# A nanobody against a short-chain dehydrogenase, side chain by side chain

An arginine stands out on one helix of our target, a short-chain dehydrogenase. It offers a binder three things to work with: a positive tip, a long nonpolar stem and a backbone able to hydrogen bond. Around it lie leucines, prolines and a glutamate-bearing loop.

Target sequence: MKKVVPDPPATTDDTPPRRYMALTSNDCSIPTLLIDTEAPLDVLHEAAAHRIRAVAQLLENIASDDNLLGNPALLQDFAQLCVIPLRDGCDLLDVLGRRLQAPLLA

Starting nanobody: ELQLVESGGGLVQAGGSLTVSCAASGRAFSDYAMGWSRQAPGKERELVAVILVLGSTNYADTVKGRFTISRDNAKNTLYLQMNSLKPEDTAMYYCAAQRSPFTGTIYWGQGTQVTVSG

Modelled complex:
Amino acid sequence: MKKVVPDPPATTDDTPPRRYMALTSNDCSIPTLLIDTEAPLDVLHEAAAHRIRAVAQLLENIASDDNLLGNPALLQDFAQLCVIPLRDGCDLLDVLGRRLQAPLLA
Amino acid sequence: ELQLVESGGGLVQAGGSLTVSCAASGRAFSDYAMGWSRQAPGKERELVAVILVLGSTNYADTVKGRFTISRDNAKNTLYLQMNSLKPEDTAMYYCAAQRSPFTGTIYWGQGTQVTVSG
Repeated sequence: MKKVVPDPPATTDDTPPRRYMALTSNDCSIPTLLIDTEAPLDVLHEAAAHRIRAVAQLLENIASDDNLLGNPALLQDFAQLCVIPLRDGCDLLDVLGRRLQAPLLA
Repeated sequence: ELQLVESGGGLVQAGGSLTVSCAASGRAFSDYAMGWSRQAPGKERELVAVILVLGSTNYADTVKGRFTISRDNAKNTLYLQMNSLKPEDTAMYYCAAQRSPFTGTIYWGQGTQVTVSG
């Protein structure tokens, strides 16, 4: 069977397989924040859980304090403060999931 | 990183059974997906069985129902129980380990010979 050519990557770079993956929260041409795909599985899990837990706690605190949010610009800033660590947590969970489910290549 | 040494190969009669073992040395054995591949003379290396980090197993169609892969994380050891052996199972059996599919690196042992006569 002839192999179907996969979709090209987001870049035209022909680099070898990478140990480090850029976080999707990088917003510049040179990624500065990377995930070590070879990190211990429990470390990947805790890094993701830590970020998600922090956002959940913040949102619970805001929900219980009626005096905090009366300014739309402040609400917009809080939303951005939440999105970044949540996106990073999702990226970490994606790496973890691929480590757990990937078959060996023969 | 992880170093792998196979043992338990040998000569066995058709219809017989044999267990091969792979002793791993190195850290974090339980973080690795593990597997067995085999190579018969003049043939390409063939993936025989895999056991994933969470314990899910998968087998080549040619060995399903006859071979069982297992691991003991406390002993850093991978096993392949081979039953109902056929002359076609004659090959060098290699232990394999992979920590990260992102790098694609596979650690291989030196292999153990299994010969099925009959």

That arginine is target R99. Numbering runs sequentially along each chain rather than by an antibody scheme, and the binder happens to have an R99 too. All structures and outcomes here come from a structure prediction model, so real binding may differ. Each variant is built on, and compared with, the best design so far, called the baseline.

## CDR3 and CDR1 across the target's loops

The first variant is S100->K, in CDR3, where the serine hydrogen bonds to target T37 and rests against E38. Predicted affinity falls sharply. The model can no longer place the binder with confidence. Lysine might seem a natural partner for the glutamate, but it is probably too long for a spot where a small hydroxyl reaches T37.

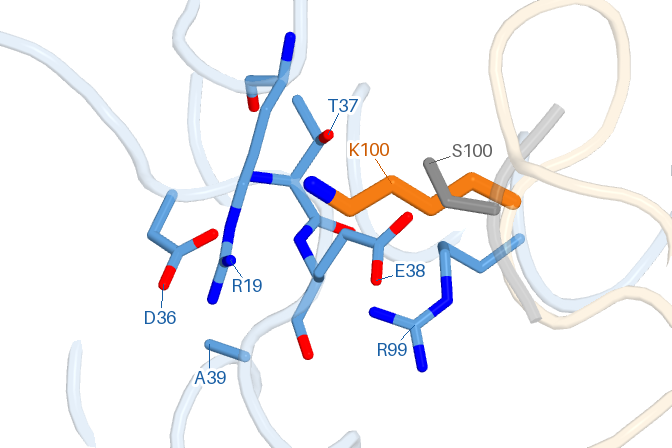
S100->K laid onto the baseline pose near target T37 and E38, with the old side chain gray, the new one orange and target residues blue. These views use one predicted model apiece and draw its polar contacts as dashes; a bond that most other predictions lack is treated as absent in the text.

M34->L replaces a CDR1 methionine that only grazes target L104. This variant ranks lower, and it has no reliable pose. So marginal a contact does not explain the result.

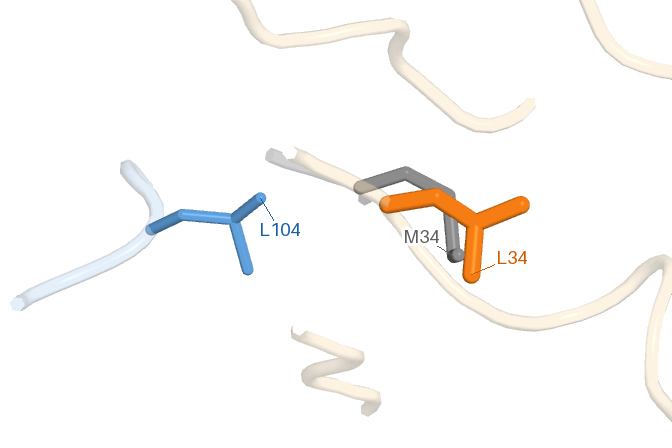
M34->L beside target L104.

Next, A28->L in CDR1 comes together with F102->Y in CDR3. The alanine has no lasting contact, while the phenylalanine lies against target T37, V95 and R98. Predicted affinity rises, and both substitutions enter the baseline.

Binder L28 now reaches target P40. Y102 keeps the old ring's partners, adds target M21 and makes a backbone hydrogen bond to target R18. Covering more surface plausibly helps, though the credit cannot be divided between the two substitutions.

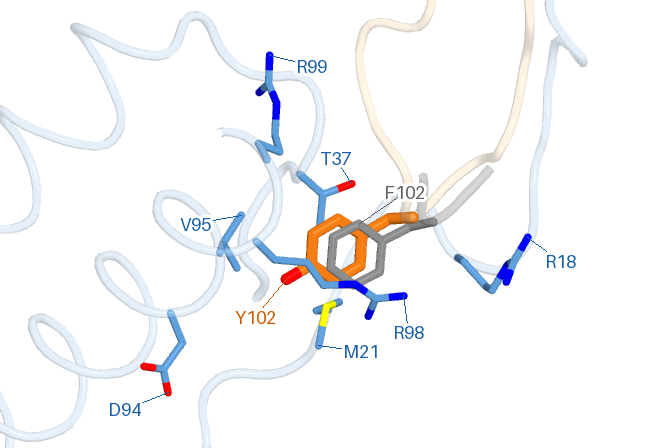
F102->Y among target R18, M21, T37, V95 and R98, with the old binder laid onto the new pose.

## Around target E38, L41 and L100

L54->Y in CDR2 is paired with T103->H in CDR3. The leucine touches target L100, and the threonine sits against target R19 and E38, hydrogen bonding to the latter. The pair scores far below the baseline. No dependable pose emerges. Both positions receive bulky rings, and either could be responsible.

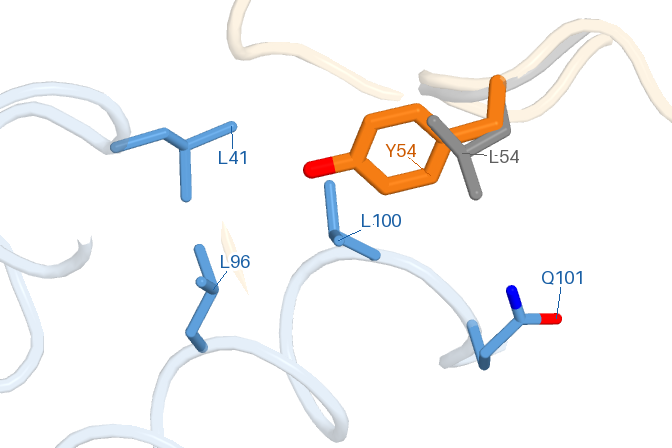
L54->Y laid onto the baseline pose near target L41, L100 and Q101.

Another variant combines D31->M in CDR1 with A97->W in CDR3. In the current baseline, the aspartate touches target L41, hydrogen bonds to its backbone and forms a salt bridge with target R99. The alanine just brushes target L104. The calculation strongly disfavors this combination and cannot settle on a placement. Methionine cannot reproduce the carboxylate's polar bonds, and tryptophan may not fit in an alanine's space.

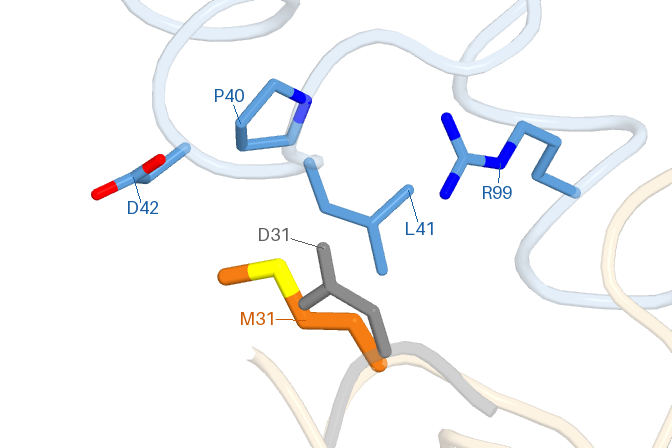
D31->M laid onto the baseline pose beside target L41 and R99.

T103->F changes only the threonine that meets target R19 and E38. Predicted affinity drops steeply, and the pose becomes uncertain. Phenylalanine adds bulk and has no hydroxyl to offer E38. Together with the histidine-containing variant, this suggests that the position suits a small hydrogen bond donor.

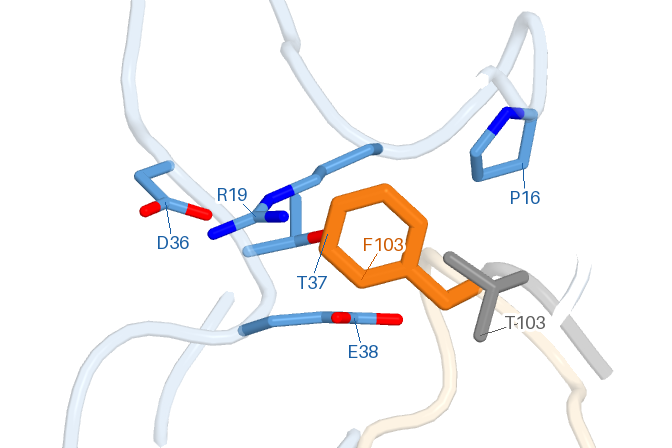
T103->F laid onto the baseline pose near target R19 and E38.

D31->E lengthens by one carbon the acid that links target L41 and R99. It scores below the baseline. The glutamate keeps both the hydrogen bond and the salt bridge, and even touches target P40, but it also comes close to target D42. Repulsion between the two acids may outweigh the added contact.

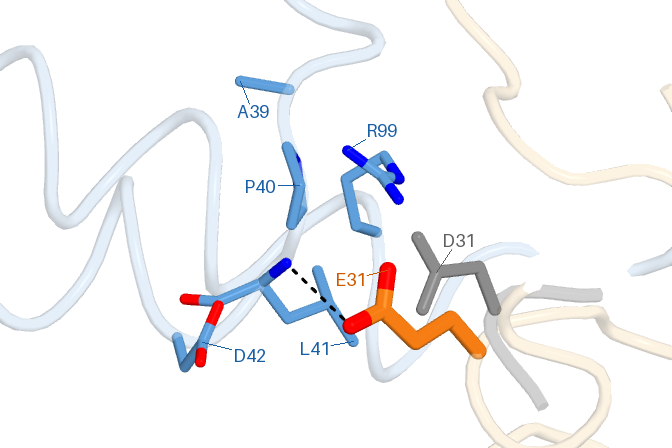
D31->E with target P40, L41, D42 and R99.

## The surface from target R99 to P40

R99->L replaces the binder's own arginine in CDR3. That residue hydrogen bonds to the backbone of target E38 and uses its own backbone to bond with target R99, leaving two positive charges close together. The calculation favors the leucine, which is carried forward.

Binder L99 retains the backbone bond to target R99 and nestles against both that residue and E38. Relief from repulsion, plus nonpolar contact with their stems, probably more than repays the lost hydrogen bond.

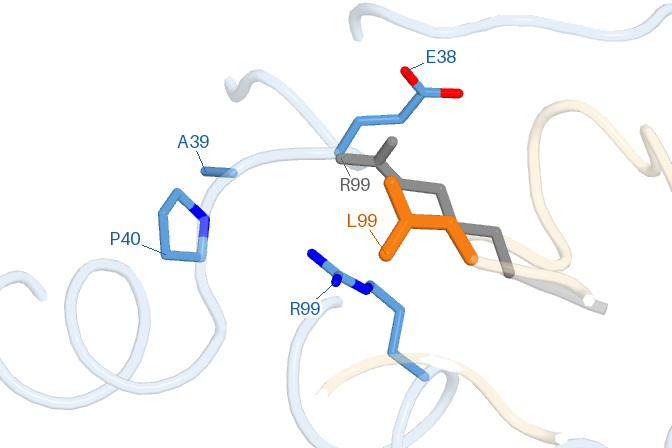
Binder R99->L next to target E38 and R99.

L28->F puts an aromatic ring where the CDR1 leucine leans on target P40. Predicted affinity falls. The ring still meets P40, but over in CDR2, binder L52 loses contact with target Q101. A larger group at one edge may disturb the fit at another.

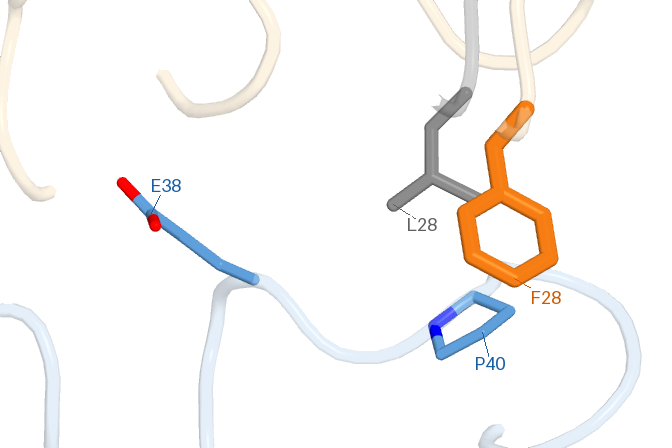
L28->F near target E38 and P40.

L99->N swaps the leucine lying against target E38 and R99 for a polar residue of similar size. The variant ranks lower. The backbone hydrogen bond survives, but the packing against both partners disappears. Since asparagine is also uncharged, leucine's nonpolar surface seems to matter in its own right.

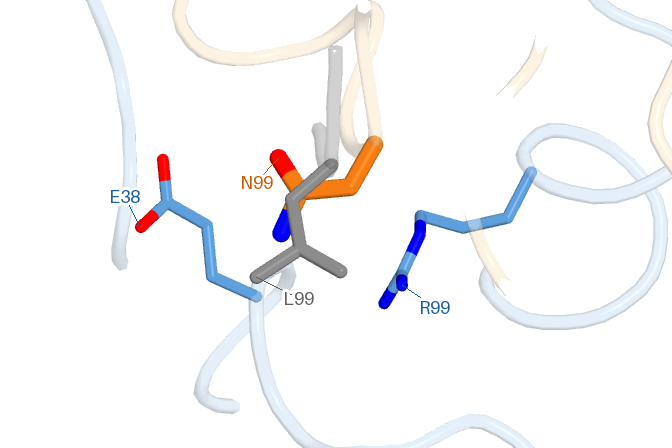
L99->N with target E38 and R99.

## CDR2 and its neighbors along target L100 to L104

L54->Y now appears alone, at the CDR2 contact with target L100. It is disfavored by the calculation. Tyrosine still touches L100, but the binder shifts its pose, perhaps to make room for the ring. This substitution may therefore have contributed to the earlier loss alongside T103->H, although the baseline has changed since.

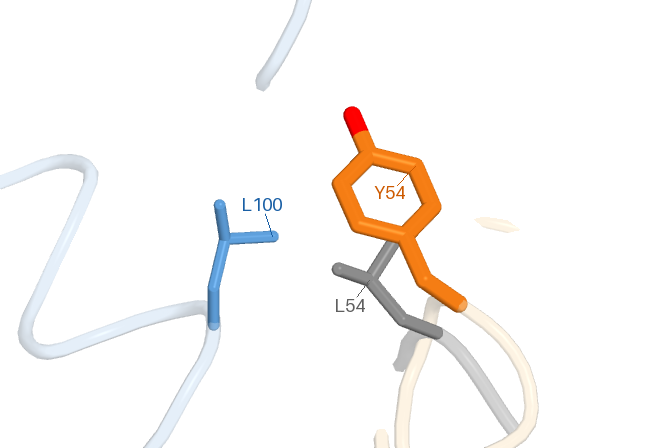
L54->Y against target L100.

M34->L also returns, with the methionine still at the fringe of target L104. This time predicted affinity is essentially unchanged, and the baseline keeps methionine. Leucine makes the same faint contact. Its effect apparently depends on the surrounding design, with no advantage in either setting.

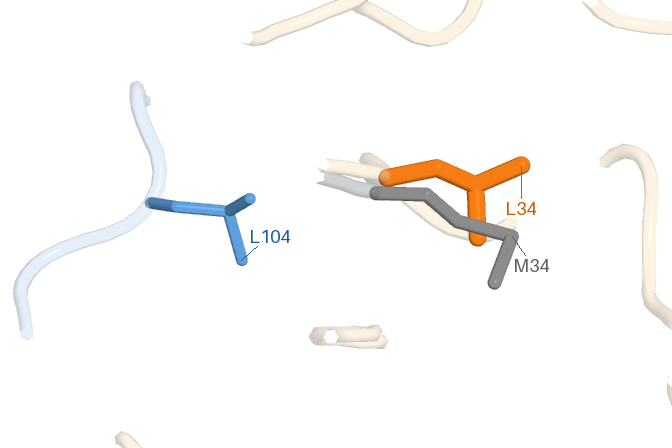
M34->L and target L104.

D31->I is combined with V53->L. The aspartate holds the backbone of target L41 and the charge of target R99, while the CDR2 valine touches target L41 and L100. The variant ranks far lower, with no trustworthy placement. Isoleucine cannot make either of the aspartate's polar bonds, a likely cost, but crowding from the larger residue at binder position 53 could also contribute.

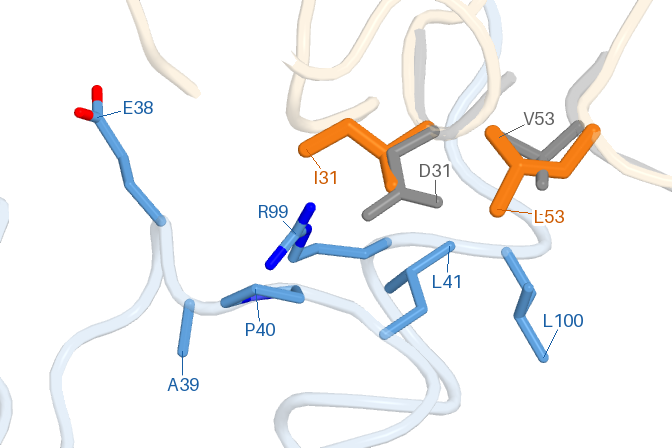
D31->I and V53->L laid onto the baseline pose near target L41, R99 and L100.

L52->N places an amide in CDR2 where leucine rests on target Q101. It scores above the baseline and is kept. The asparagine preserves that contact and adds a hydrogen bond to the Q101 backbone. Binder A33, L47 and A96 also gain contact with target L104.

The new bond may help seat this stretch of target against the nanobody. The same exchange is disfavored at binder position 99, where asparagine gives up packing and gains no bond.

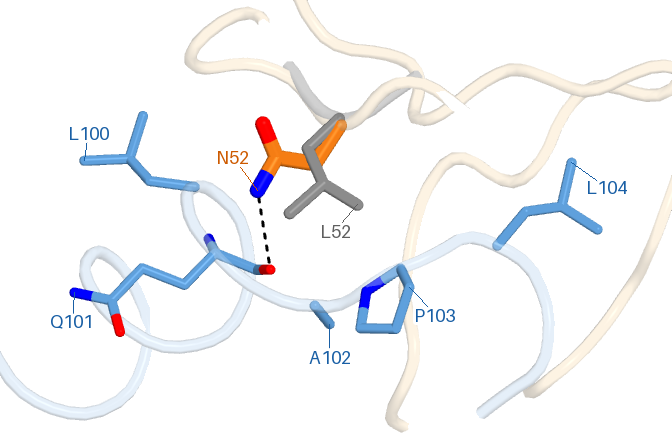
L52->N beside the target stretch from L100 to L104.

## The base of CDR3 beside target L104

M34->I comes with Q98->L. The CDR1 methionine skims target L104, and the CDR3 glutamine presses against it. Predicted affinity falls by a wide margin.

Both new residues keep those contacts, but the interface changes elsewhere. Binder L28 leaves target P40, and D31 loses its hydrogen bond to target L41 and its salt bridge. Backbone bonds form from binder D31 to target R99 and from binder P101 to target R98, and S100 gains contact with target E38. These apparently fail to compensate, and neither substitution can be singled out.

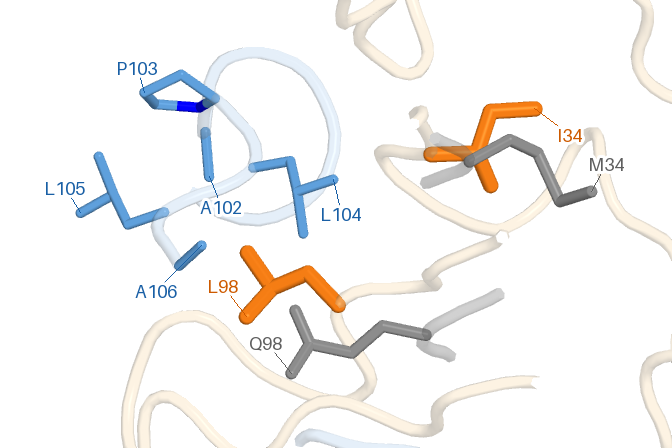
Q98->L and M34->I near target P103, L104 and L105.

Q98->Y alters only the glutamine that meets target L104. It scores far below the baseline. Tyrosine finds no stable contact and the pose moves, separating binder L28 from target P40 and binder A33 from target L104, and breaking the D31 salt bridge. Both variants at position 98 disrupt CDR1 contacts, which suggests that glutamine helps set the binder's position.

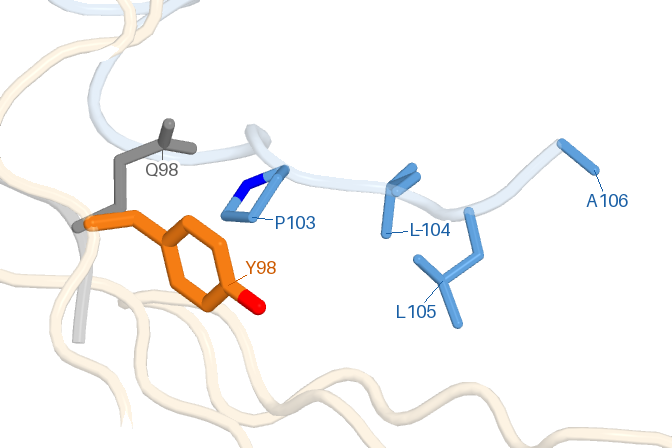
Q98->Y beside the target stretch from P103 to A106.

## What this target wants from a binder

The best design carries A28->L, L52->N, R99->L and F102->Y. It ranks far higher than the starting nanobody, and its interface is predicted with confidence.

Final sequence: ELQLVESGGGLVQAGGSLTVSCAASGRLFSDYAMGWSRQAPGKERELVAVINVLGSTNYADTVKGRFTISRDNAKNTLYLQMNSLKPEDTAMYYCAAQLSPYTGTIYWGQGTQVTVSG

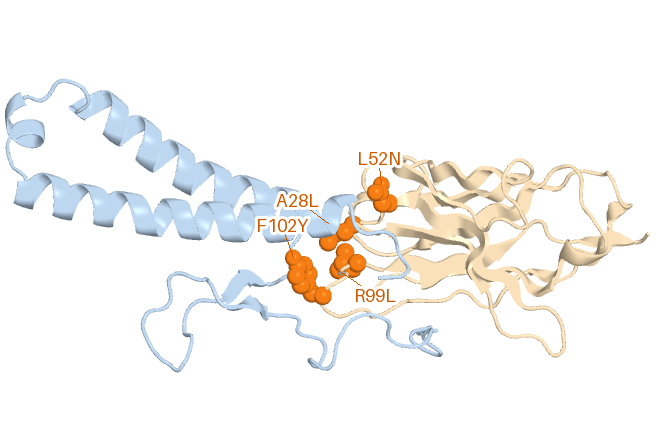
The final complex, with the target pale blue, the binder pale orange and side chains that differ from the start as orange spheres.

In CDR3, the predictions favor a nonpolar leucine at position 99, against target E38 and R99, and small hydroxyl residues at 100 and 103 to bond with target T37 and E38. Tyrosine at 102, covering target M21, T37, V95 and R98, is favored jointly with leucine at 28 on target P40.

In CDR1 and CDR2, they favor a short acid at 31, linking the backbone of target L41 with target R99, an asparagine at 52 for the backbone of target Q101, and aliphatic residues at 53 and 54 beside target L100. Binder Q98 is best retained next to target L104.

The calculations argue against like charges near target R99 or D42, a long side chain at binder position 100, and aromatic rings at 28, 54, 98 or 103. Keeping a local contact is not enough, because several disfavored variants do so while losing contacts in another loop.